A valine just past the end of a strand marks this site on the cyanophage baseplate Pam3 plug gp18 domain-containing protein from Bacillota. It offers a binder both a nonpolar side chain and a backbone open to hydrogen bonding. The binder here is a nanobody. All structures are predicted, and every binding outcome is computed from them rather than measured.

Target sequence: MFIIPLTTSPNQKFTSTIPVDGKKIKFNFFLRFNTEAKYWVLDIFDSKNDSLIVSVNLVCGSNLLEQYSYLNIGSAYILKVDATLAGDKPNEYNLGTDFLLLWGDTL

Starting nanobody: QVQLQESGGGLVQPGGSLRLSCAASGFTFSRYVYRWYRQAPGEEREFVAFILWDGSYTNYADSVKGRFTISRDNGKNTLYLQMNSLKPEDTAVYFCVASDLRNIDSWGQGTQVTVSS

Predicted starting complex, target first:
Amino acid sequence: MFIIPLTTSPNQKFTSTIPVDGKKIKFNFFLRFNTEAKYWVLDIFDSKNDSLIVSVNLVCGSNLLEQYSYLNIGSAYILKVDATLAGDKPNEYNLGTDFLLLWGDTL
Amino acid sequence: QVQLQESGGGLVQPGGSLRLSCAASGFTFSRYVYRWYRQAPGEEREFVAFILWDGSYTNYADSVKGRFTISRDNGKNTLYLQMNSLKPEDTAVYFCVASDLRNIDSWGQGTQVTVSS
Repeated sequence: MFIIPLTTSPNQKFTSTIPVDGKKIKFNFFLRFNTEAKYWVLDIFDSKNDSLIVSVNLVCGSNLLEQYSYLNIGSAYILKVDATLAGDKPNEYNLGTDFLLLWGDTL
Repeated sequence: QVQLQESGGGLVQPGGSLRLSCAASGFTFSRYVYRWYRQAPGEEREFVAFILWDGSYTNYADSVKGRFTISRDNGKNTLYLQMNSLKPEDTAVYFCVASDLRNIDSWGQGTQVTVSS
């Protein structure tokens, strides 16, 4: 598993090269905070900036990529640092600290 | 199911050191995240430390930063907590916790640490 370092900047664009299934995949990410609904949204693009997945909500408890297994881009999870923290979603202040984005091999 | 066994607790003087161990069995050690918690009598459980299964990321409660170190031994399926510069307020039962990525937690039974002159 690989941690994607995130900040609380409400509009983040960044690139990560992630080891997935024995190969490295370069992703372009756009991360935004929805101030009305109070959750983080991730858009995932390939190395050519073609969209792979748009509007993934960052929540705990399941593989964020489960419905996209046909893309062979791995699995992703939101993990609490302290398991006893209330809530299943990072807010605008605790993404990247209390809640971590983990990326790993295809399940 | 993951089974966890803490050891290494005991009585120590203020300023002393202890190393807690947590042996994991009954499941693969990879793909779990590991935590230490502590609980003093009459208080709620308090987060102490967090480590990923590969050791690449650690996090600590502010009250223990610089004094405690969480680590693991890949070959022994064992989690450690090195506690240095111990204070009376560190007195508690210490628990190791293993969590899978879907937040299913397995708790150890705890080991007592007492810091007293």

Numbering runs sequentially along each chain and follows no antibody scheme. The valine is target V81. In the starting design, binder R35 hydrogen-bonds to its backbone and to that of K80, while binder F47, F50 and N59 rest against it. Binder Y37 engages the target loop that follows, from D82 to T84. Other side chains from the three CDRs meet target M1, I3, Y77, L79 and L100. Each mutant is made from the incumbent, the best design so far, and compared with it.

## Mutant 1: V33A

V33A, in CDR1, leaves computed binding about the same. Valine rests against target L79, which the smaller alanine only grazes. Binder N103 meanwhile gains contact with L79 and a hydrogen bond to the target K80 backbone, which may offset the loss. The starting design remains the incumbent.

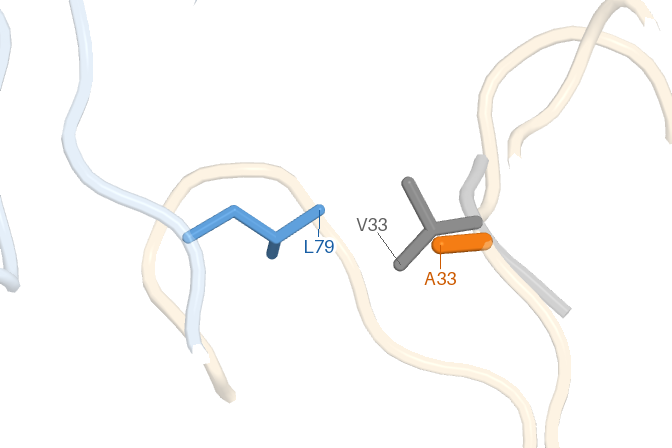
V33A beside target L79, with the old side chain gray, the new one orange and the target blue. These views use one predicted model apiece and draw its polar contacts as dashes; the description keeps to bonds found in a majority of the models.

## Mutant 2: D105T

With D105T in CDR3, the nanobody is predicted to bind more tightly. Aspartate and threonine both only brush target A83, so the contacts do not explain the gain. Removing a negative charge or altering the loop's preferred shape might contribute. The edit is carried forward.

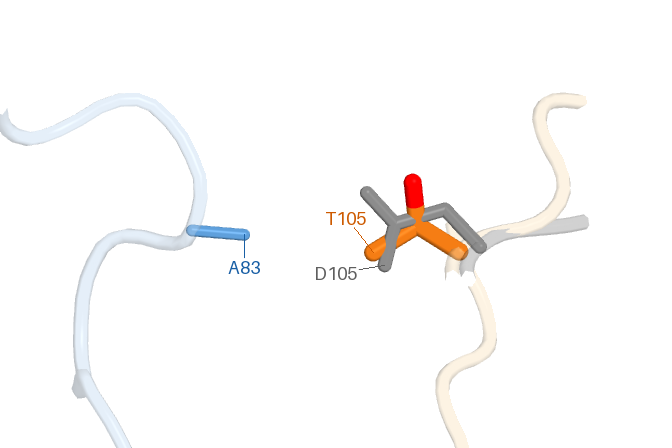
D105T near target A83.

## Mutant 3: V33W/D100M/N103L

V33W/D100M/N103L comes out far behind in the prediction. In the incumbent, V33 lies against target L79, and CDR3 residues D100 and N103 skim the same leucine. The mutant cannot be placed reliably on the target. Crowding by tryptophan and the loss of polar loop residues are both plausible causes, but no single edit can be blamed. None is kept.

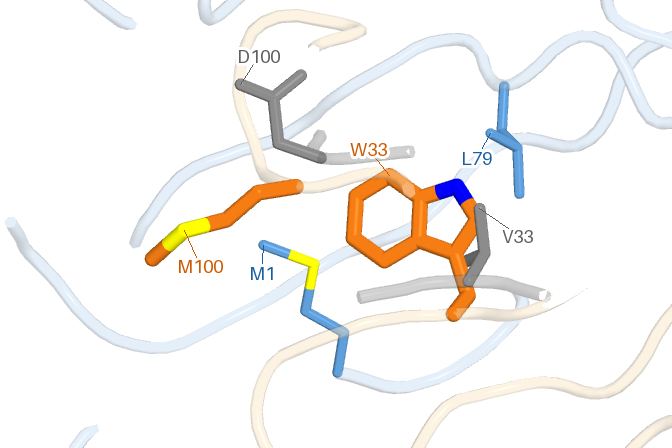
V33W and D100M with target M1 and L79.

## Mutant 4: D100I

D100I sends computed binding down. The aspartate has only a glancing contact with target L79, and isoleucine finds no lasting partner, although binder W53 gains contact with target L102. The aspartate may matter for the shape of CDR3 more than for any direct contact, and it stays.

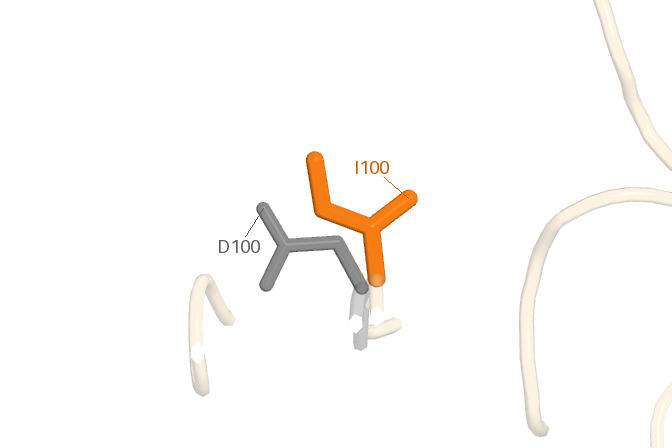
D100I, with no target residue close enough to be drawn.

## Mutant 5: Y57M

The CDR2 mutant Y57M is predicted to bind more weakly. Tyrosine spans target I3 and L100, whereas methionine reaches only I3. Binder L52 also loses target I3, and binder L101 loses target M1. A broad, rigid ring probably covers this nonpolar surface better than a flexible chain does. The incumbent keeps Y57.

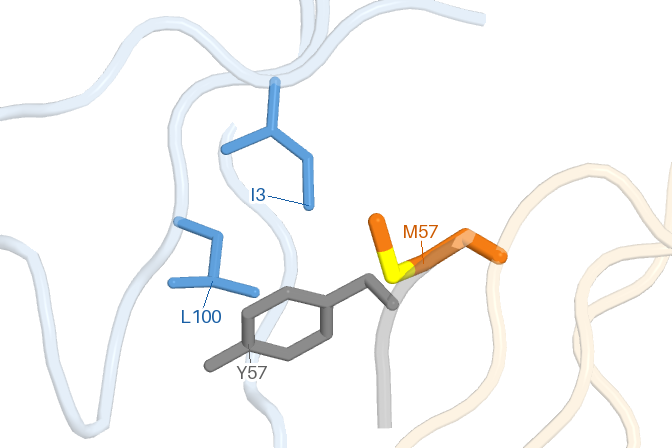
Y57M with target I3 and L100.

## Mutant 6: W53M

W53M, also in CDR2, comes out ahead in the prediction. Both side chains lie against target M1, so no new partner accounts for the result. A slimmer, more pliable residue may fit more easily against the end of the target chain. The incumbent now carries W53M/D105T.

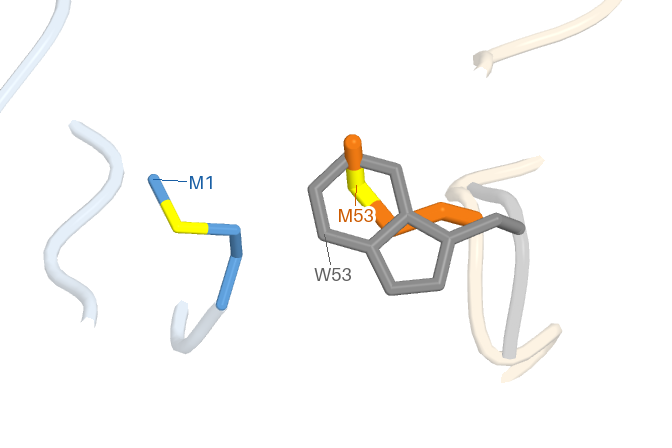
W53M beside target M1.

## Mutant 7: N103R

N103R makes no clear difference to computed binding. In the current incumbent, this CDR3 asparagine hydrogen-bonds to the backbone of target K80. Arginine gives up that bond and settles on no target residue, while binder I104 comes to rest on target A83. The two changes may cancel, and N103 is retained.

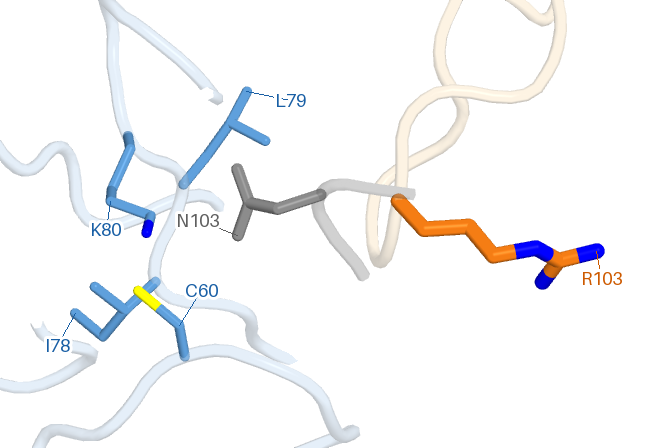
N103R with target C60, I78, L79 and K80.

## Mutant 8: L52F

L52F comes out level with the incumbent in the prediction. The CDR2 leucine touches target I3 and L102, and phenylalanine keeps both while extending to M1. The patch apparently has room for a ring, but the wider coverage brings no clear benefit. The incumbent is unchanged.

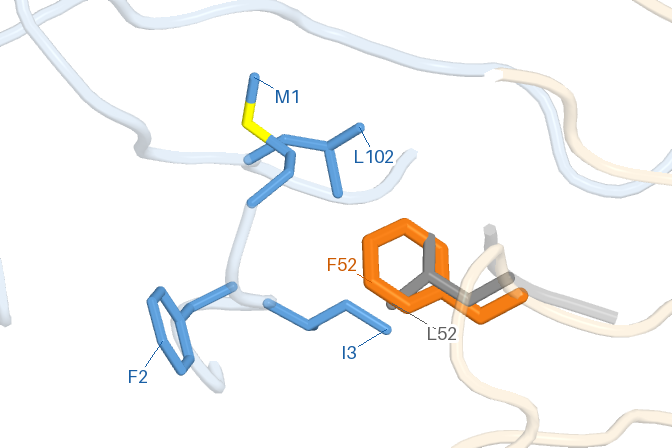
L52F among target M1, F2, I3 and L102.

## Mutant 9: L52Y

With L52Y, computed binding goes down sharply. Tyrosine keeps leucine's contacts with target I3 and L102, reaches M1 and hydrogen-bonds to its backbone, but binder M53 loses its contact with M1. Since phenylalanine is tolerated, the hydroxyl is the likely cause. It may be costly to strip of water, or it may hold the target's terminus in a less favorable position. The edit is dropped.

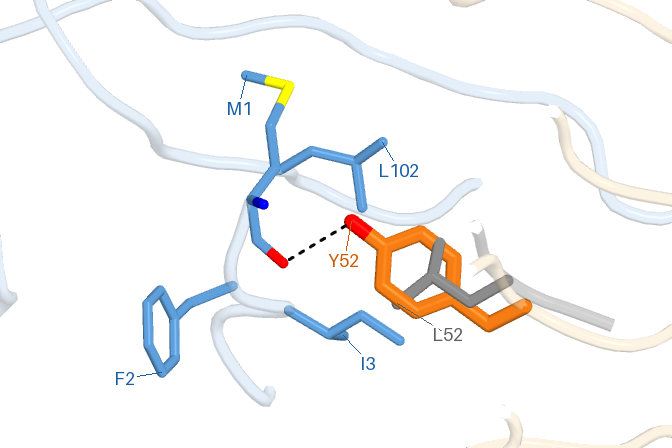
L52Y among target M1, F2, I3 and L102.

## Mutant 10: L52I

The L52I mutant is predicted to bind about as tightly as the incumbent. Isoleucine holds on to target I3 but loses leucine's contact with target L102. The position seems tolerant of shape, provided that the side chain is pure hydrocarbon. Leucine stays in the incumbent.

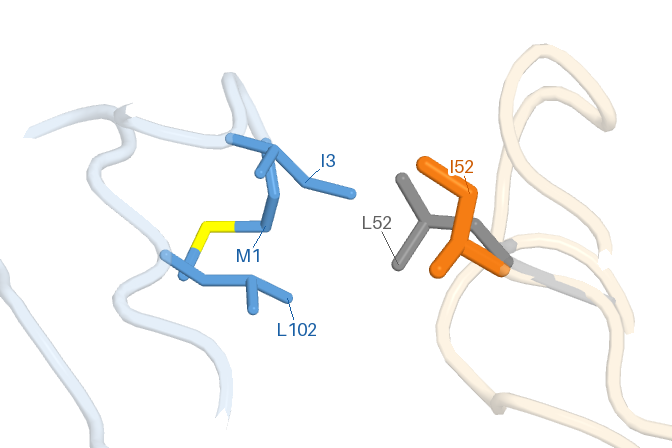
L52I with target M1, I3 and L102.

## Mutant 11: R35L

R35L, in CDR1, falls far behind in the prediction. Arginine hydrogen-bonds to the backbone of target K80 and V81 and lies along V81 and A83. With leucine, the complex has no dependable modelled arrangement. A short hydrocarbon cannot donate hydrogen bonds to backbone carbonyls, so the edit probably removes an anchor. It is discarded.

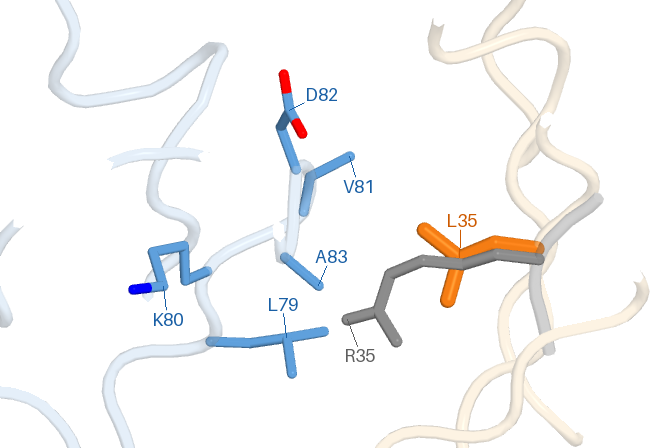
R35L beside the target segment from L79 to A83.

## Mutant 12: R35M

The R35M mutant is predicted to bind far more weakly. Methionine still touches target A83, but arginine's backbone hydrogen bonds and its contact with V81 are gone. A new contact between binder N103 and target C60 does not make up for them. Length and flexibility appear insufficient without arginine's polar tip, and R35 stays.

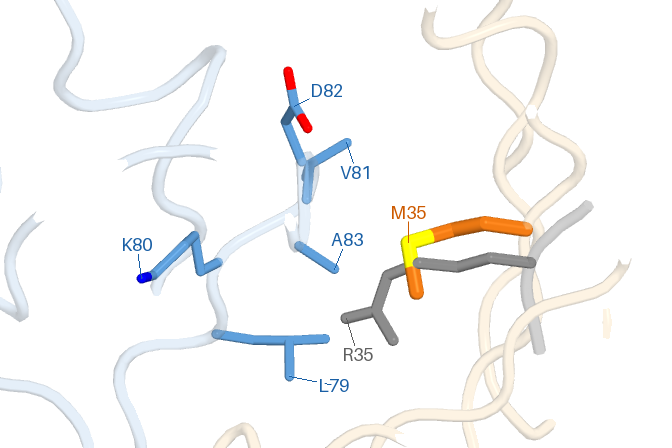
R35M beside target L79, K80, V81, D82 and A83.

## Mutant 13: D100Q

D100Q lowers computed binding. Glutamine loses the aspartate's faint contact with target L79 and forms no stable one of its own. A polar replacement thus falls behind as the nonpolar isoleucine does, which suggests that CDR3 benefits from aspartate's charge or short reach. The contacts alone cannot settle this. D100 is retained.

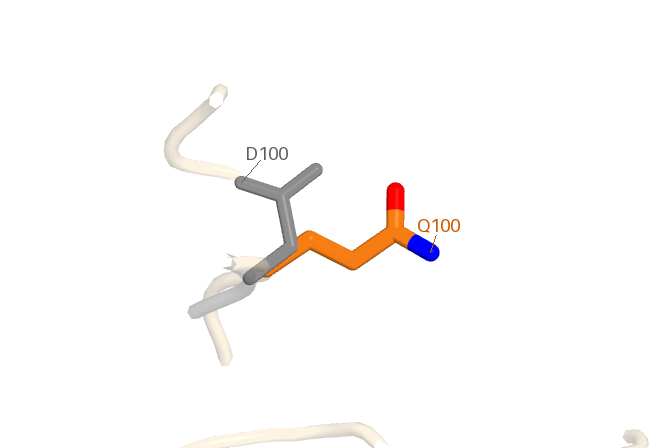
D100Q, with no target residue near enough to appear.

## Mutant 14: V33Y

V33Y comes out behind in the prediction. Tyrosine preserves valine's contact with target L79 and adds a hydrogen bond to the K80 backbone, while binder Y37 gains contact with A83. However, binder F50, N59 and L101 lose their contacts with target L79, V81 and M1, respectively. Given that alanine is tolerated, the large ring probably pushes neighboring parts of the interface apart. Valine stays.

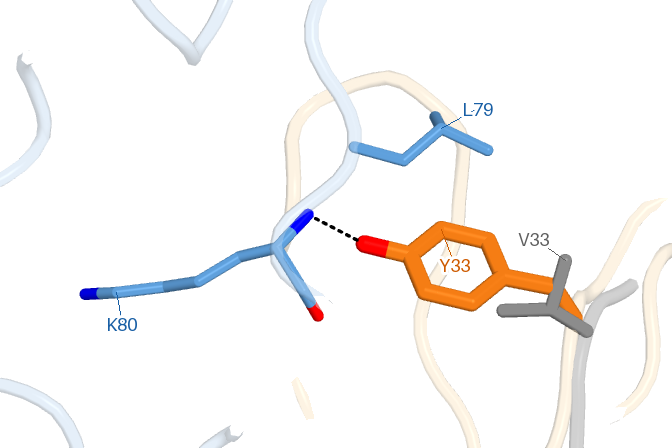
V33Y with target L79 and K80.

## Mutant 15: R35W

R35W sends computed binding steeply down. Tryptophan retains arginine's contacts with target V81 and A83 and the hydrogen bond to V81, but loses the bond to K80. Binder F47 leaves target V81 and D82, and binder Y37 trades close contact with D82 for A83. Binder D54 gains a hydrogen bond to the target M1 backbone. All the replacements tried for R35 lack its bridge across K80 and V81, which points to that bridge as the important feature. Arginine is kept.

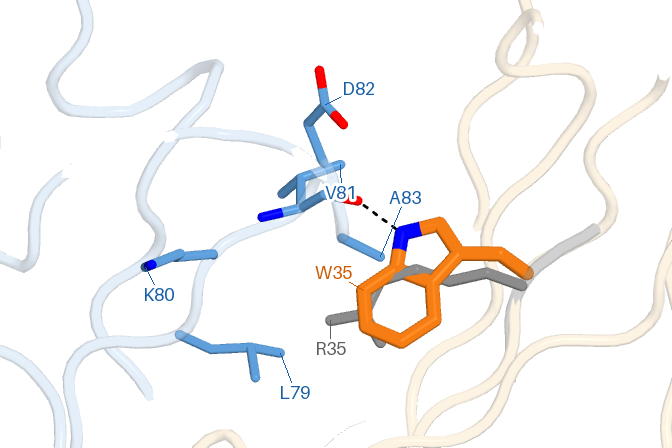
R35W along target residues L79 to A83.

## Mutant 16: Y57M

Y57M, now made on the incumbent that carries M53, is again predicted to bind more weakly. This time methionine reaches both of tyrosine's partners, target I3 and L100, so a missing partner cannot explain the result. The two mutants together suggest that the ring fits this surface better, and Y57 stays.

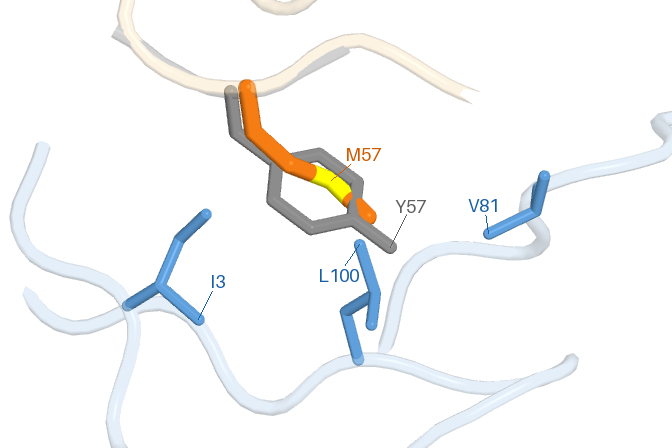
Y57M with target I3, V81 and L100.

## Mutant 17: L101S

With L101S in CDR3, computed binding goes down. Serine touches target M1 and Y77, just as leucine does. A small polar side chain presumably buries less of the methionine and the aromatic ring, even though its neighbors are the same. The edit is not carried forward.

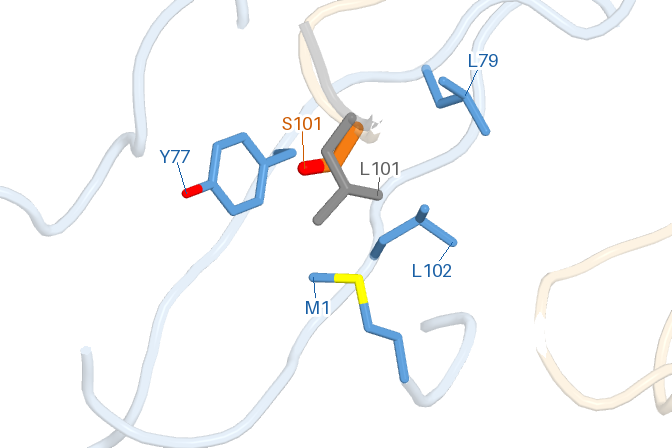
L101S with target M1, Y77, L79 and L102.

## Mutant 18: L52F/R102L/I104R

L52F/R102L/I104R comes out ahead in the prediction and becomes the incumbent. Binder F52 adds target M1 to the existing contacts with target I3 and L102. At binder position 102 in CDR3, arginine touches only target G61, whereas leucine also reaches S62 and Y77. Neither residue at position 104 stays in contact with the target. L52F alone makes no clear difference, so the CDR3 edits probably contribute. The leucine's wider contact is a plausible reason, but no mutant isolates it.

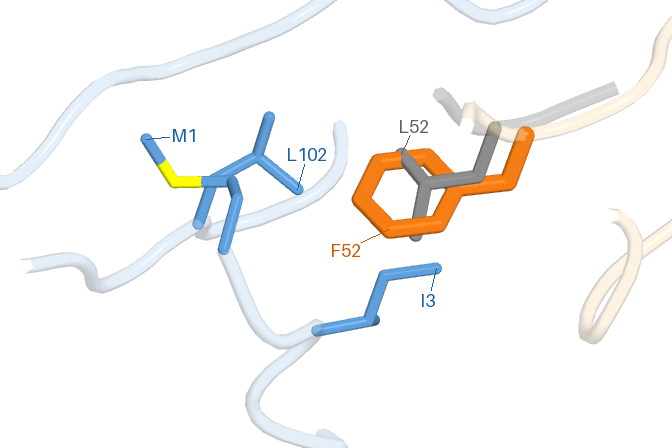
The L52F edit with target M1, I3 and L102.

## What the target wants

The best design overall carries L52F/W53M/R102L/I104R/D105T. It is predicted to bind far more tightly than the starting nanobody, and its interface is modelled with confidence.

Final nanobody: QVQLQESGGGLVQPGGSLRLSCAASGFTFSRYVYRWYRQAPGEEREFVAFIFMDGSYTNYADSVKGRFTISRDNGKNTLYLQMNSLKPEDTAVYFCVASDLLNRTSWGQGTQVTVSS

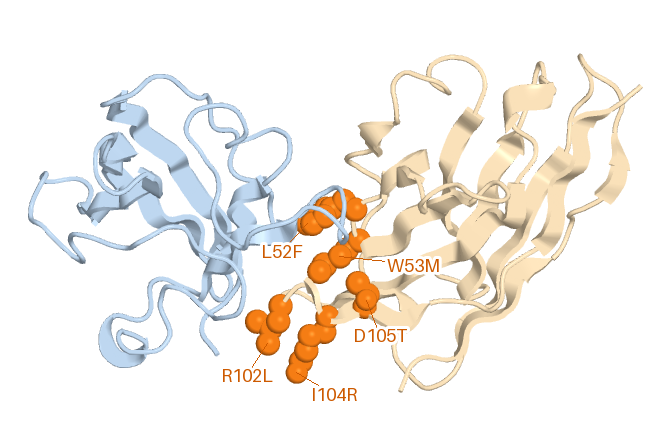
The whole final complex, with the target pale blue, the binder pale orange and the side chains that differ from the start as orange spheres.

The predictions favor a binder that hydrogen-bonds to the backbone around target V81 and covers the nonpolar surface beside it. Arginine at binder position 35 is the clearest requirement. Binder Y37, F47, F50, N59 and W107 also meet the target stretch from L79 to T84, although no edit tests them. Binder N103 bonds to the backbone of target I78 and K80 in the final design, yet arginine is tolerated there in an earlier one.

On the nonpolar surface, the predictions favor a small residue at binder position 33, tyrosine at 57, leucine at 101, methionine over tryptophan at 53, and leucine, isoleucine or phenylalanine at 52. In CDR3 they also favor aspartate at 100 and threonine over aspartate at 105, despite little direct contact. Leucine at 102 and arginine at 104 are supported only in combination with each other and F52.

The changes to avoid are replacing binder R35 or D100, putting a large ring at 33 or tyrosine at 52, and trading Y57 or L101 for a slimmer side chain. An added hydrogen bond is no guarantee of progress on this target: tyrosines at 33 and 52 each make one, but neighboring contacts are lost and computed binding goes down.